Biochemist: The target is the surface-adhesin protein E-like domain-containing protein from Chitinivorax.

Target sequence: MKKYLFWLGLLAGVAQAAEWQALRLNDPNLHSIDQSRILIDGTVLTYWRKVVFSSPQVVRQGQAASGLFRERLDCTQHSLLTLNWVLFDRLGQPLDQSTGADKEATTIMPDSLADQLEVAMCRLIGQKRQPVTTSRPDTASPAQSPTVEPATPIENERKP

Starting minibinder: DDDDKLKDIAMKLESVADPARKLYRKTKNKEDKKAVEAFLDLAEKFQQKIFDFLLSNDDDPKEKKEFLKKMQKNYNEMSEAFEKLKKKIQ

A model of the two together, with the target as the first chain:
Amino acid sequence: MKKYLFWLGLLAGVAQAAEWQALRLNDPNLHSIDQSRILIDGTVLTYWRKVVFSSPQVVRQGQAASGLFRERLDCTQHSLLTLNWVLFDRLGQPLDQSTGADKEATTIMPDSLADQLEVAMCRLIGQKRQPVTTSRPDTASPAQSPTVEPATPIENERKP
Amino acid sequence: DDDDKLKDIAMKLESVADPARKLYRKTKNKEDKKAVEAFLDLAEKFQQKIFDFLLSNDDDPKEKKEFLKKMQKNYNEMSEAFEKLKKKIQ
């Protein structure tokens, strides 16, 4: 029985929910984004970022080993808004979570970690076509944006 | 860059730890939960060794390359152990 289910498991690979792509940030923590859930609306991206902490983060409820952060990044205004977050212990059990989005977006400061994140993420706008809200039809400009494949959105880093 | 390669291995460890955490939460059998938790303990230990090495800023290229080789071997063993764990529990 398990052997036949194992064969079916191979087919399920095409329907995987999260596709974590590493981000090369100058930070001790590990950062990745779910490239299957990147939403691009003009110059605004909404995505989930996973952070694996290099040292456990002590919170009231325990020690957080990782977090998921749903973020809205405005590449024109240079701002970052956290929409949701969840912190997890080492076993993946939720310790704490946001009750709502942050009230205000944070201005991205030069040379900050958020600046590196903005550089990495905003490059995706030209690589991934999202027909969300558009006031310009695809035929209004002869240079219709190509369909962006997020398989290598951090490719210009060229690190192994 | 060997530091980037080490971070890649830590991320690969996470890529097997995440589904193991899901397996832990879904598994009701106590012995199976302990086996998954033991797997996670080992993955965390290897990942922490990588973080500690990166924090130390060891610039010796020979030491770094030897550490990288050891961590790659540890990940390969963890990846194989996870496949066996999935088979045993399912």
């Amino acid at each position: 029985m398990k052997k036949y289910l194992f064969w079916l498991g191979l087919l399920a690979g095409v329907a995987q929910a999260a596709e974590w792509q590493a981000l090369r940030l100058n930070d001790p923590n590990l950062h990745s984004i779910d490239q299957s859930r990147i939403l691009i609306d003009g110059t605004v991206l909404t995505y989930w970022r996973k952070v694996v902490f290099s040292s456990p983060q002590v919170v009231r409820q325990g020690q957080a080993a990782s977090g998921l952060f749903r973020e809205r990044l405005d590449c024109t205004q240079h701002s970052l808004l956290t929409l949701n977050w969840v912190l997890f212990d080492r076993l993946g059990q939720p310790l704490d979570q946001s009750t709502g989005a942050d009230k205000e977006a944070t201005t991205i400061m030069p040379d900050s970690l958020a600046d590196q994140l903005e550089v990495a993420m905003c490059r995706l706008i030209g690589q991934k076509r999202q027909p969300v809200t558009t006031s310009r039809p695809d035929t209004a400009s002869p240079a219709q944006s190509p369909t962006v494949e997020p398989a290598t959105p951090i490719e210009n880093e060229r690190k192994p | 860059d060997d530091d980037d390669k080490l971070k890649d291995i830590a991320m690969k460890l996470e890529s097997v730890a995440d589904p193991a955490r899901k397996l832990y939460r879904k598994t009701k059998n106590k012995e199976d939960k302990k086996a998954v938790e033991a797997f996670l303990d080992l993955a965390e230990k290897f990942q922490q060794k990588i973080f500690d090495f990166l924090l130390s800023n060891d610039d010796d290229p020979k030491e770094k390359k030897e550490f990288l080789k050891k961590m790659q071997k540890n990940y390969n063993e963890m990846s194989e152990a996870f496949e066996k764990l999935k088979k045993k529990i399912q």

Structural biologist: The structures and binding effects discussed here are all predicted, not measured.

Biochemist: The first round makes K5E and D41N in the binder. Lys5 has no steady contact, while Asp41 forms a salt bridge with target Arg90. How does recognition change?

Structural biologist: Predicted recognition is about the same, so the starting design remains the parent. Glu5 makes no lasting contact, and Asn41 hydrogen-bonds to Arg90, suggesting that a neutral polar partner suffices there.

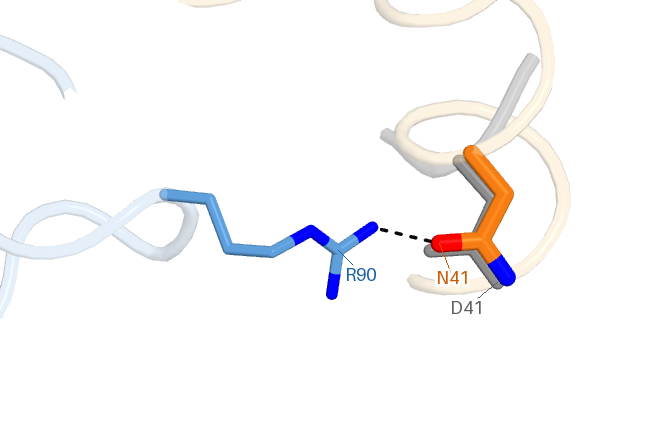
D41N beside target Arg90, with the old side chain gray, the new one orange and the target blue. Throughout, dashed lines are the polar contacts of just the one model drawn; some don't hold up in repeat predictions, and the text doesn't count them.

Biochemist: Next come K7R and Q48V. Lys7 touches target Leu30 and hydrogen-bonds to the Asp27 backbone; Gln48 bonds to target Ser54's backbone. How would you classify the variant?

Structural biologist: As affinity-reducing in the prediction, so the parent stays. Arg7 still touches Leu30, but both hydrogen bonds vanish, as does binder Glu44's salt bridge to target Arg90. Either substitution could be responsible.

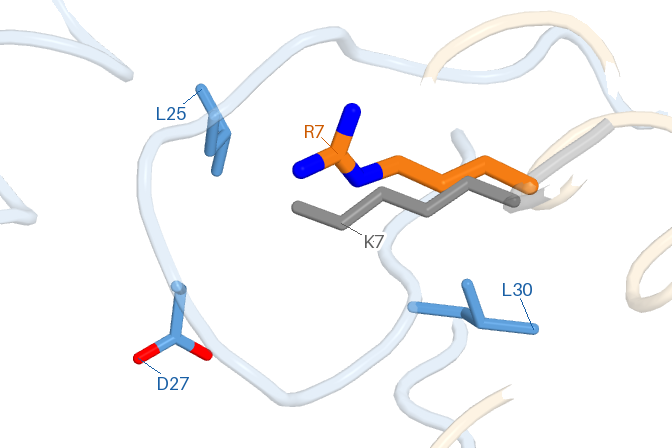
K7R with target Leu25, Asp27 and Leu30.

Biochemist: Are M11Y and L55K tolerated? Met11 rests against target Ala22, Leu30 and Ser32; Leu55 has no stable partner.

Structural biologist: Yes, and predicted affinity even improves, making this the parent. The binder shifts, and Tyr11 packs against target Ala22, Leu30 and His31 while hydrogen-bonding to the Leu23 and His31 backbones. Lys55 bonds to target Ser55 and the Ser54 backbone. Both substitutions plausibly help by combining packing with polar anchoring.

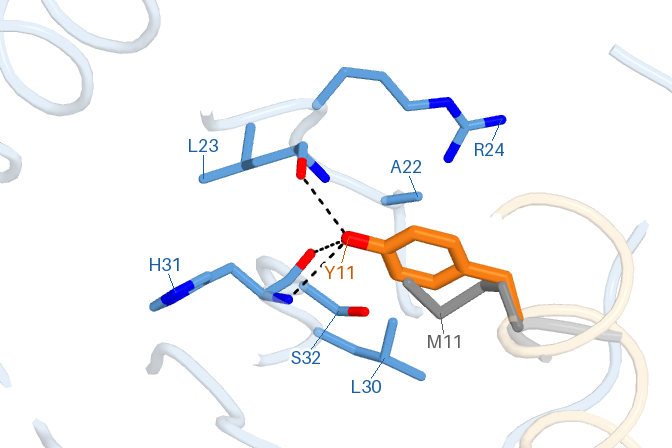
M11Y near target Ala22, Leu23, Leu30 and His31, with the old binder overlaid on the new pose.

Biochemist: Would R25H and F51L be worth keeping? Arg25 touches target Gly92, and Phe51 lies against target Leu30 and Ser54.

Structural biologist: No, modelled binding declines. His25 reaches target Gln93 and bonds to the Leu91 backbone, while Leu51 keeps both partners. The contacts don't explain the decline.

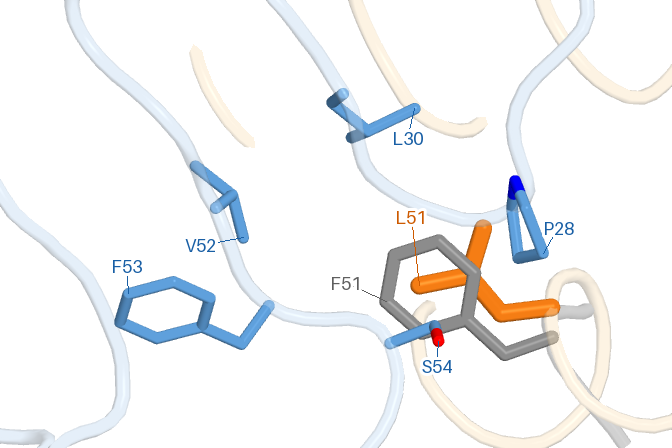
F51L with target Leu30, Val52 and Ser54.

Biochemist: How do Y11T and P19A alter recognition? Tyr11 has that packing and two backbone bonds; Pro19 has no steady contact.

Structural biologist: Predicted recognition worsens, so both are dropped. Thr11 touches only target Trp20, Ala19 adds no contact, and binder Lys7, Gln48 and Lys55 lose their bonds to the target backbone. Threonine is probably too short to replace the ring.

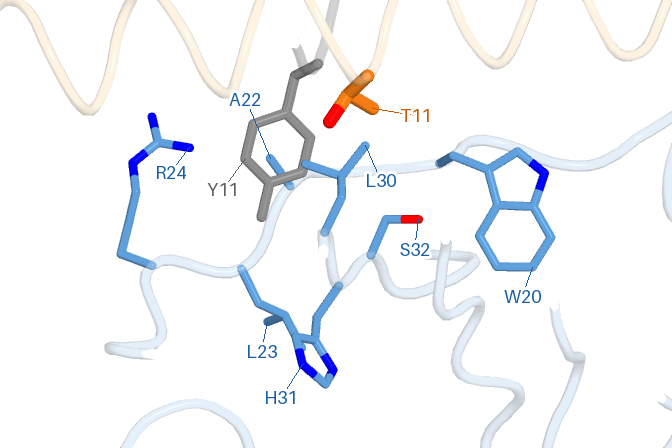
Y11T with target Trp20, Ala22, Leu30 and His31.

Biochemist: How would you class E14M with E44D? Glu14 pairs with target Lys50 and touches Val52; Glu44 pairs with target Arg90.

Structural biologist: Affinity-reducing, by prediction, and not adopted. Met14 packs against Lys50 and Val52 but offers no charge, and the shorter Asp44 loses hold of Arg90. Either missing salt bridge may matter.

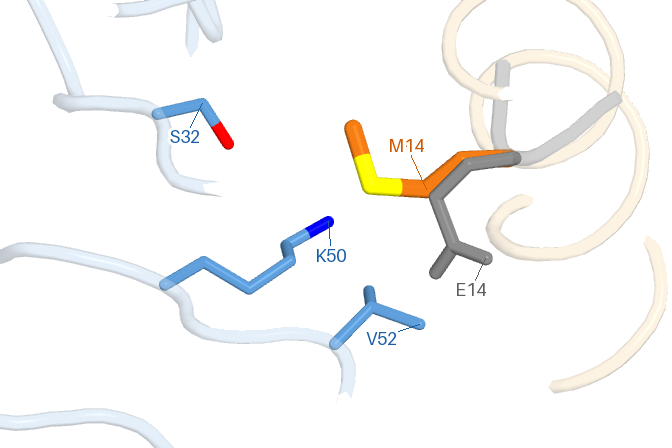
E14M with target Ser32, Lys50 and Val52.

Biochemist: Can the binder take K7T and E44Y without losing affinity? Lys7 now bonds to the backbone of target Leu25 and Asp27, and Glu44 still pairs with target Arg90.

Structural biologist: Yes, computed affinity even rises, and this becomes the parent. Thr7 leans on target Arg24, and Tyr44 on target Ala65 and Arg90. The added packing may outweigh the lost polar bonds, though neither substitution can be credited alone.

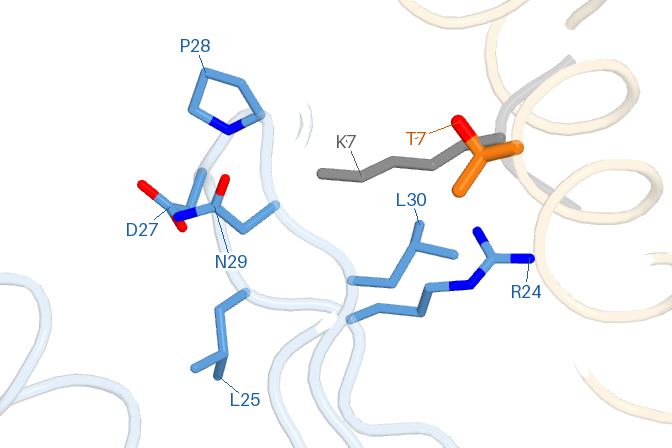
K7T with target Arg24, Leu25 and Asp27.

Biochemist: Is there any gain in adopting K22P and E37D? Lys22 lacks a steady contact; Glu37 pairs with target Arg90 and touches Leu91.

Structural biologist: Not especially; predicted binding barely changes, and the parent stands. Asp37 loses Leu91 but keeps the salt bridge, which may be enough. Pro22 stays off the target and shows no evident cost, although proline often strains helices.

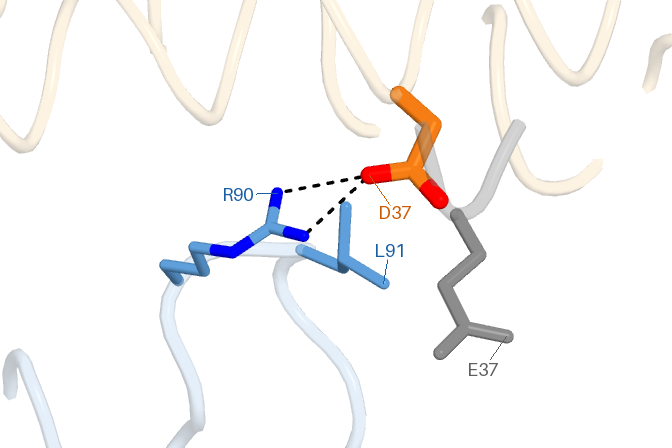
E37D with target Arg90 and Leu91.

Biochemist: What do Y11R and R21W do to recognition? Tyr11 now covers target Ala22, Arg24 and Leu30, with its hydrogen bonds intact. Arg21 bonds to target Arg90's backbone and touches Leu91 and Gly92.

Structural biologist: Predicted recognition is far worse, and neither is kept. The variant cannot be placed reliably, so its contacts are unknown. Arg11 might repel target Arg24, or the bulky Trp21 might crowd the target loop.

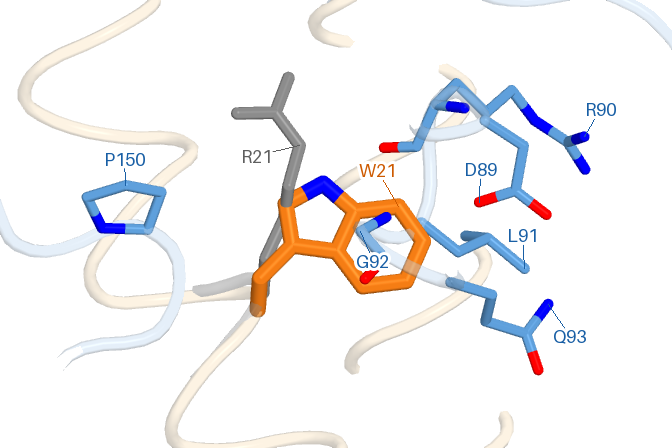
R21W near target Arg90, Leu91 and Gly92, with the variant overlaid on the parent's pose.

Biochemist: Where do Y11L and F51I fall? Both original rings touch target Leu30, and Phe51 also meets target Val52 and Ser54.

Structural biologist: They are predicted to reduce affinity and are set aside. Leu11 retains target Ala22 and Leu30 but loses Arg24 and the hydrogen bonds, while Ile51 loses Val52. The smaller side chains probably cover this patch less fully.

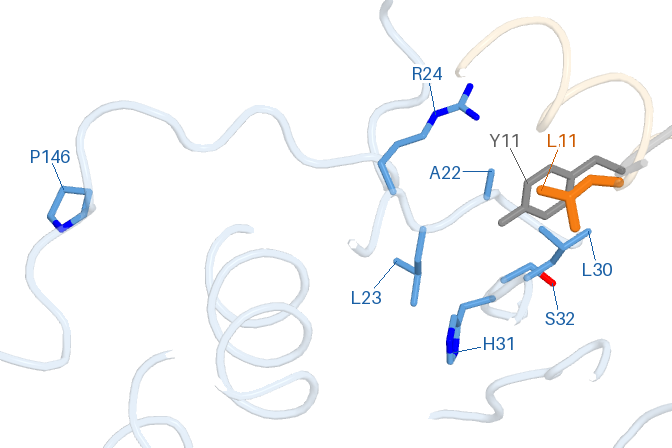
Y11L with target Ala22, Arg24, Leu30 and His31.

Biochemist: Are T7E and Y11F tolerated? Thr7 touches target Arg24, and Tyr11 bonds to the backbone of target Leu23 and His31.

Structural biologist: Yes, with expected affinity about unchanged, so the parent remains. Phe11 packs against target Ala22, Leu30 and His31, and Glu7 forms a salt bridge with Arg24. Either the ring matters more than its hydroxyl, or the new bridge offsets the lost hydrogen bonds.

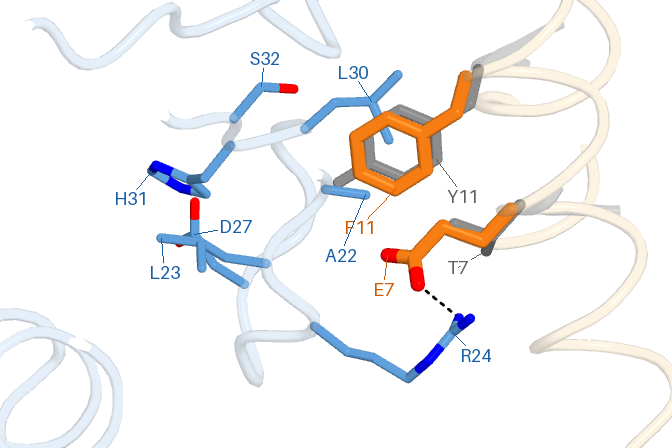
Y11F and T7E with target Ala22, Arg24, Leu30 and His31.

Biochemist: Would you keep R25I and F51T? Arg25 has no steady contact in this parent, while Phe51 spans target Leu30, Val52 and Ser54.

Structural biologist: No, predicted binding declines. Ile25 touches target Gly92, but Thr51 holds only Ser54, and binder Tyr44's packing and Arg21's hydrogen bond disappear. Threonine may be too small and polar for this hydrophobic patch.

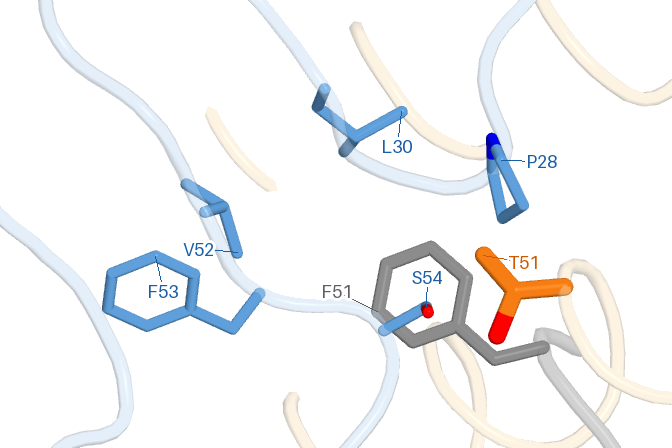
F51T with target Leu30, Val52 and Ser54.

Biochemist: How does recognition respond to D18P and E37Y? Asp18 pairs with target Lys50, and Glu37 with target Arg90.

Structural biologist: It worsens greatly in the prediction, so the parent holds. Tyr37 hydrogen-bonds to Arg90 and touches target Leu91, but both salt bridges go, and binder Arg21, Tyr24 and Tyr44 each lose a contact. Pro18 has no stable partner and may also distort the first helix.

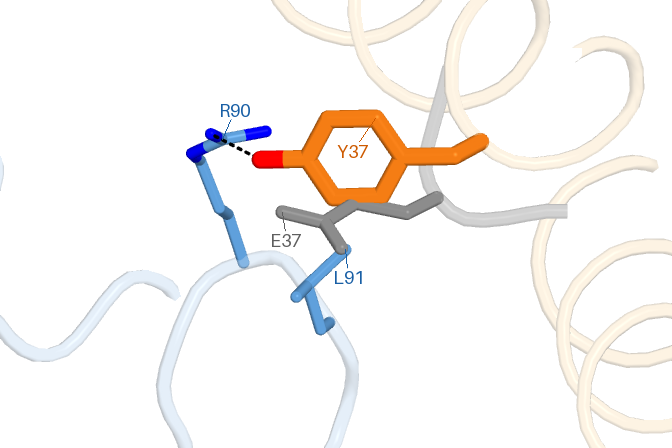
E37Y with target Arg90 and Leu91.

Biochemist: How would you classify K22A with F51L? Lys22 lacks a steady partner; Phe51 meets target Leu30, Val52 and Ser54.

Structural biologist: Neutral for predicted affinity, leaving the parent in place. Ala22 makes no lasting contact, and Leu51 keeps Leu30 and Ser54. Leucine seems adequate, hinting that R25H caused the earlier decline, although that parent was different.

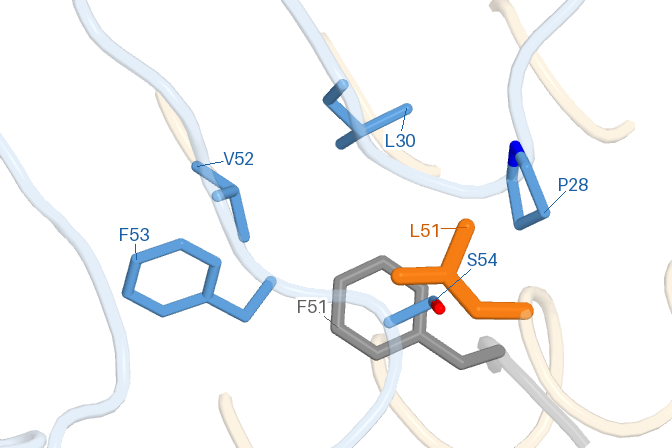
F51L with target Pro28, Leu30, Val52 and Ser54.

Biochemist: Does affinity survive E14Q and F51M? Glu14 pairs with target Lys50 and touches Val52, and Phe51 covers the same patch as before.

Structural biologist: No, computed affinity falls, and both are dropped. Gln14 keeps only Val52, while Met51 touches target Asn29, Leu30 and Ser54. As with E14M, the lost salt bridge is a likely cause, but neither round isolates it.

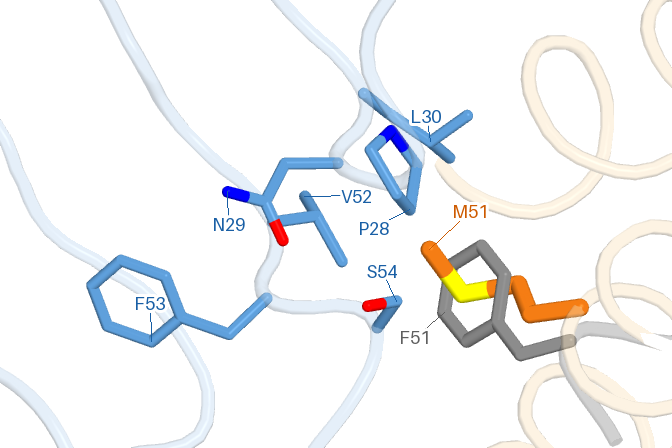
F51M with target Asn29, Leu30, Val52 and Ser54.

Biochemist: Are A10Q and Q48M worth adopting? Ala10 sits against target Leu30, and Gln48 now only grazes target Phe53, Ser54 and Pro56.

Structural biologist: Not especially; modelled binding hardly moves, so the parent stays. Gln10 and Met48 keep the same neighbours, suggesting some latitude at both positions.

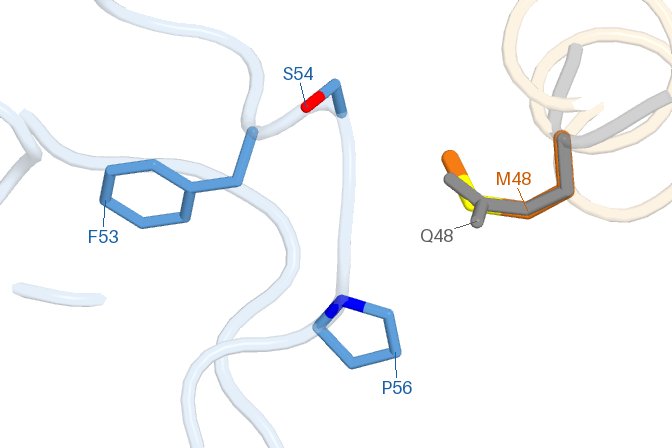
Q48M with target Phe53, Ser54 and Pro56.

Biochemist: Which design comes out best overall?

Structural biologist: The one carrying K7T, M11Y, E44Y and L55K. It is predicted to bind better than the starting design, with a confidently modelled interface.

Its sequence: DDDDKLTDIAYKLESVADPARKLYRKTKNKEDKKAVEAFLDLAYKFQQKIFDFLKSNDDDPKEKKEFLKKMQKNYNEMSEAFEKLKKKIQ

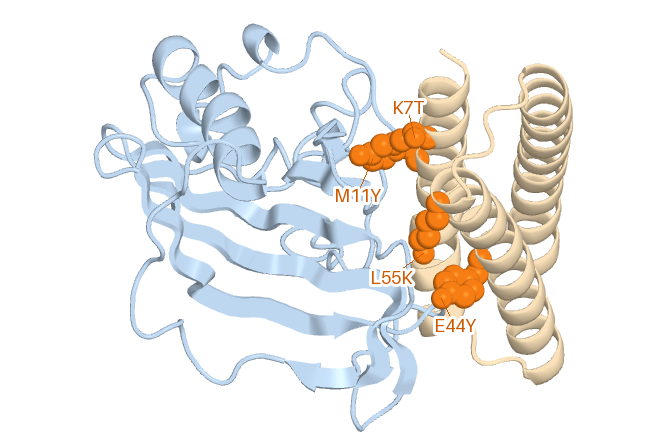
The final complex, with the target pale blue, the binder pale orange and the substituted side chains as orange spheres.

Biochemist: So what does this target want from a binder?

Structural biologist: The predictions favor hydrophobic cover around target Leu30: an aromatic ring at binder position 11, and phenylalanine at 51, where leucine can sometimes serve. Around that, they favor acidic binder residues facing the target's positive charges, with Asp8 at Arg24, Glu14 and Asp18 at Lys50, and an acid at 37 beside Arg90. Position 41 can be acidic or neutral and polar.

The favored design also sets Thr7 against target Arg24, Tyr44 across target Ala65 and Arg90, Arg21 along the target's Arg90 loop, and Lys55 within hydrogen-bonding reach of target Ser54 and Ser55. With the caution that substitutions come in pairs, the predictions argue against small or positive residues at 11, threonine or isoleucine at 51, removing the charge at 14, proline at 18 and tryptophan at 21.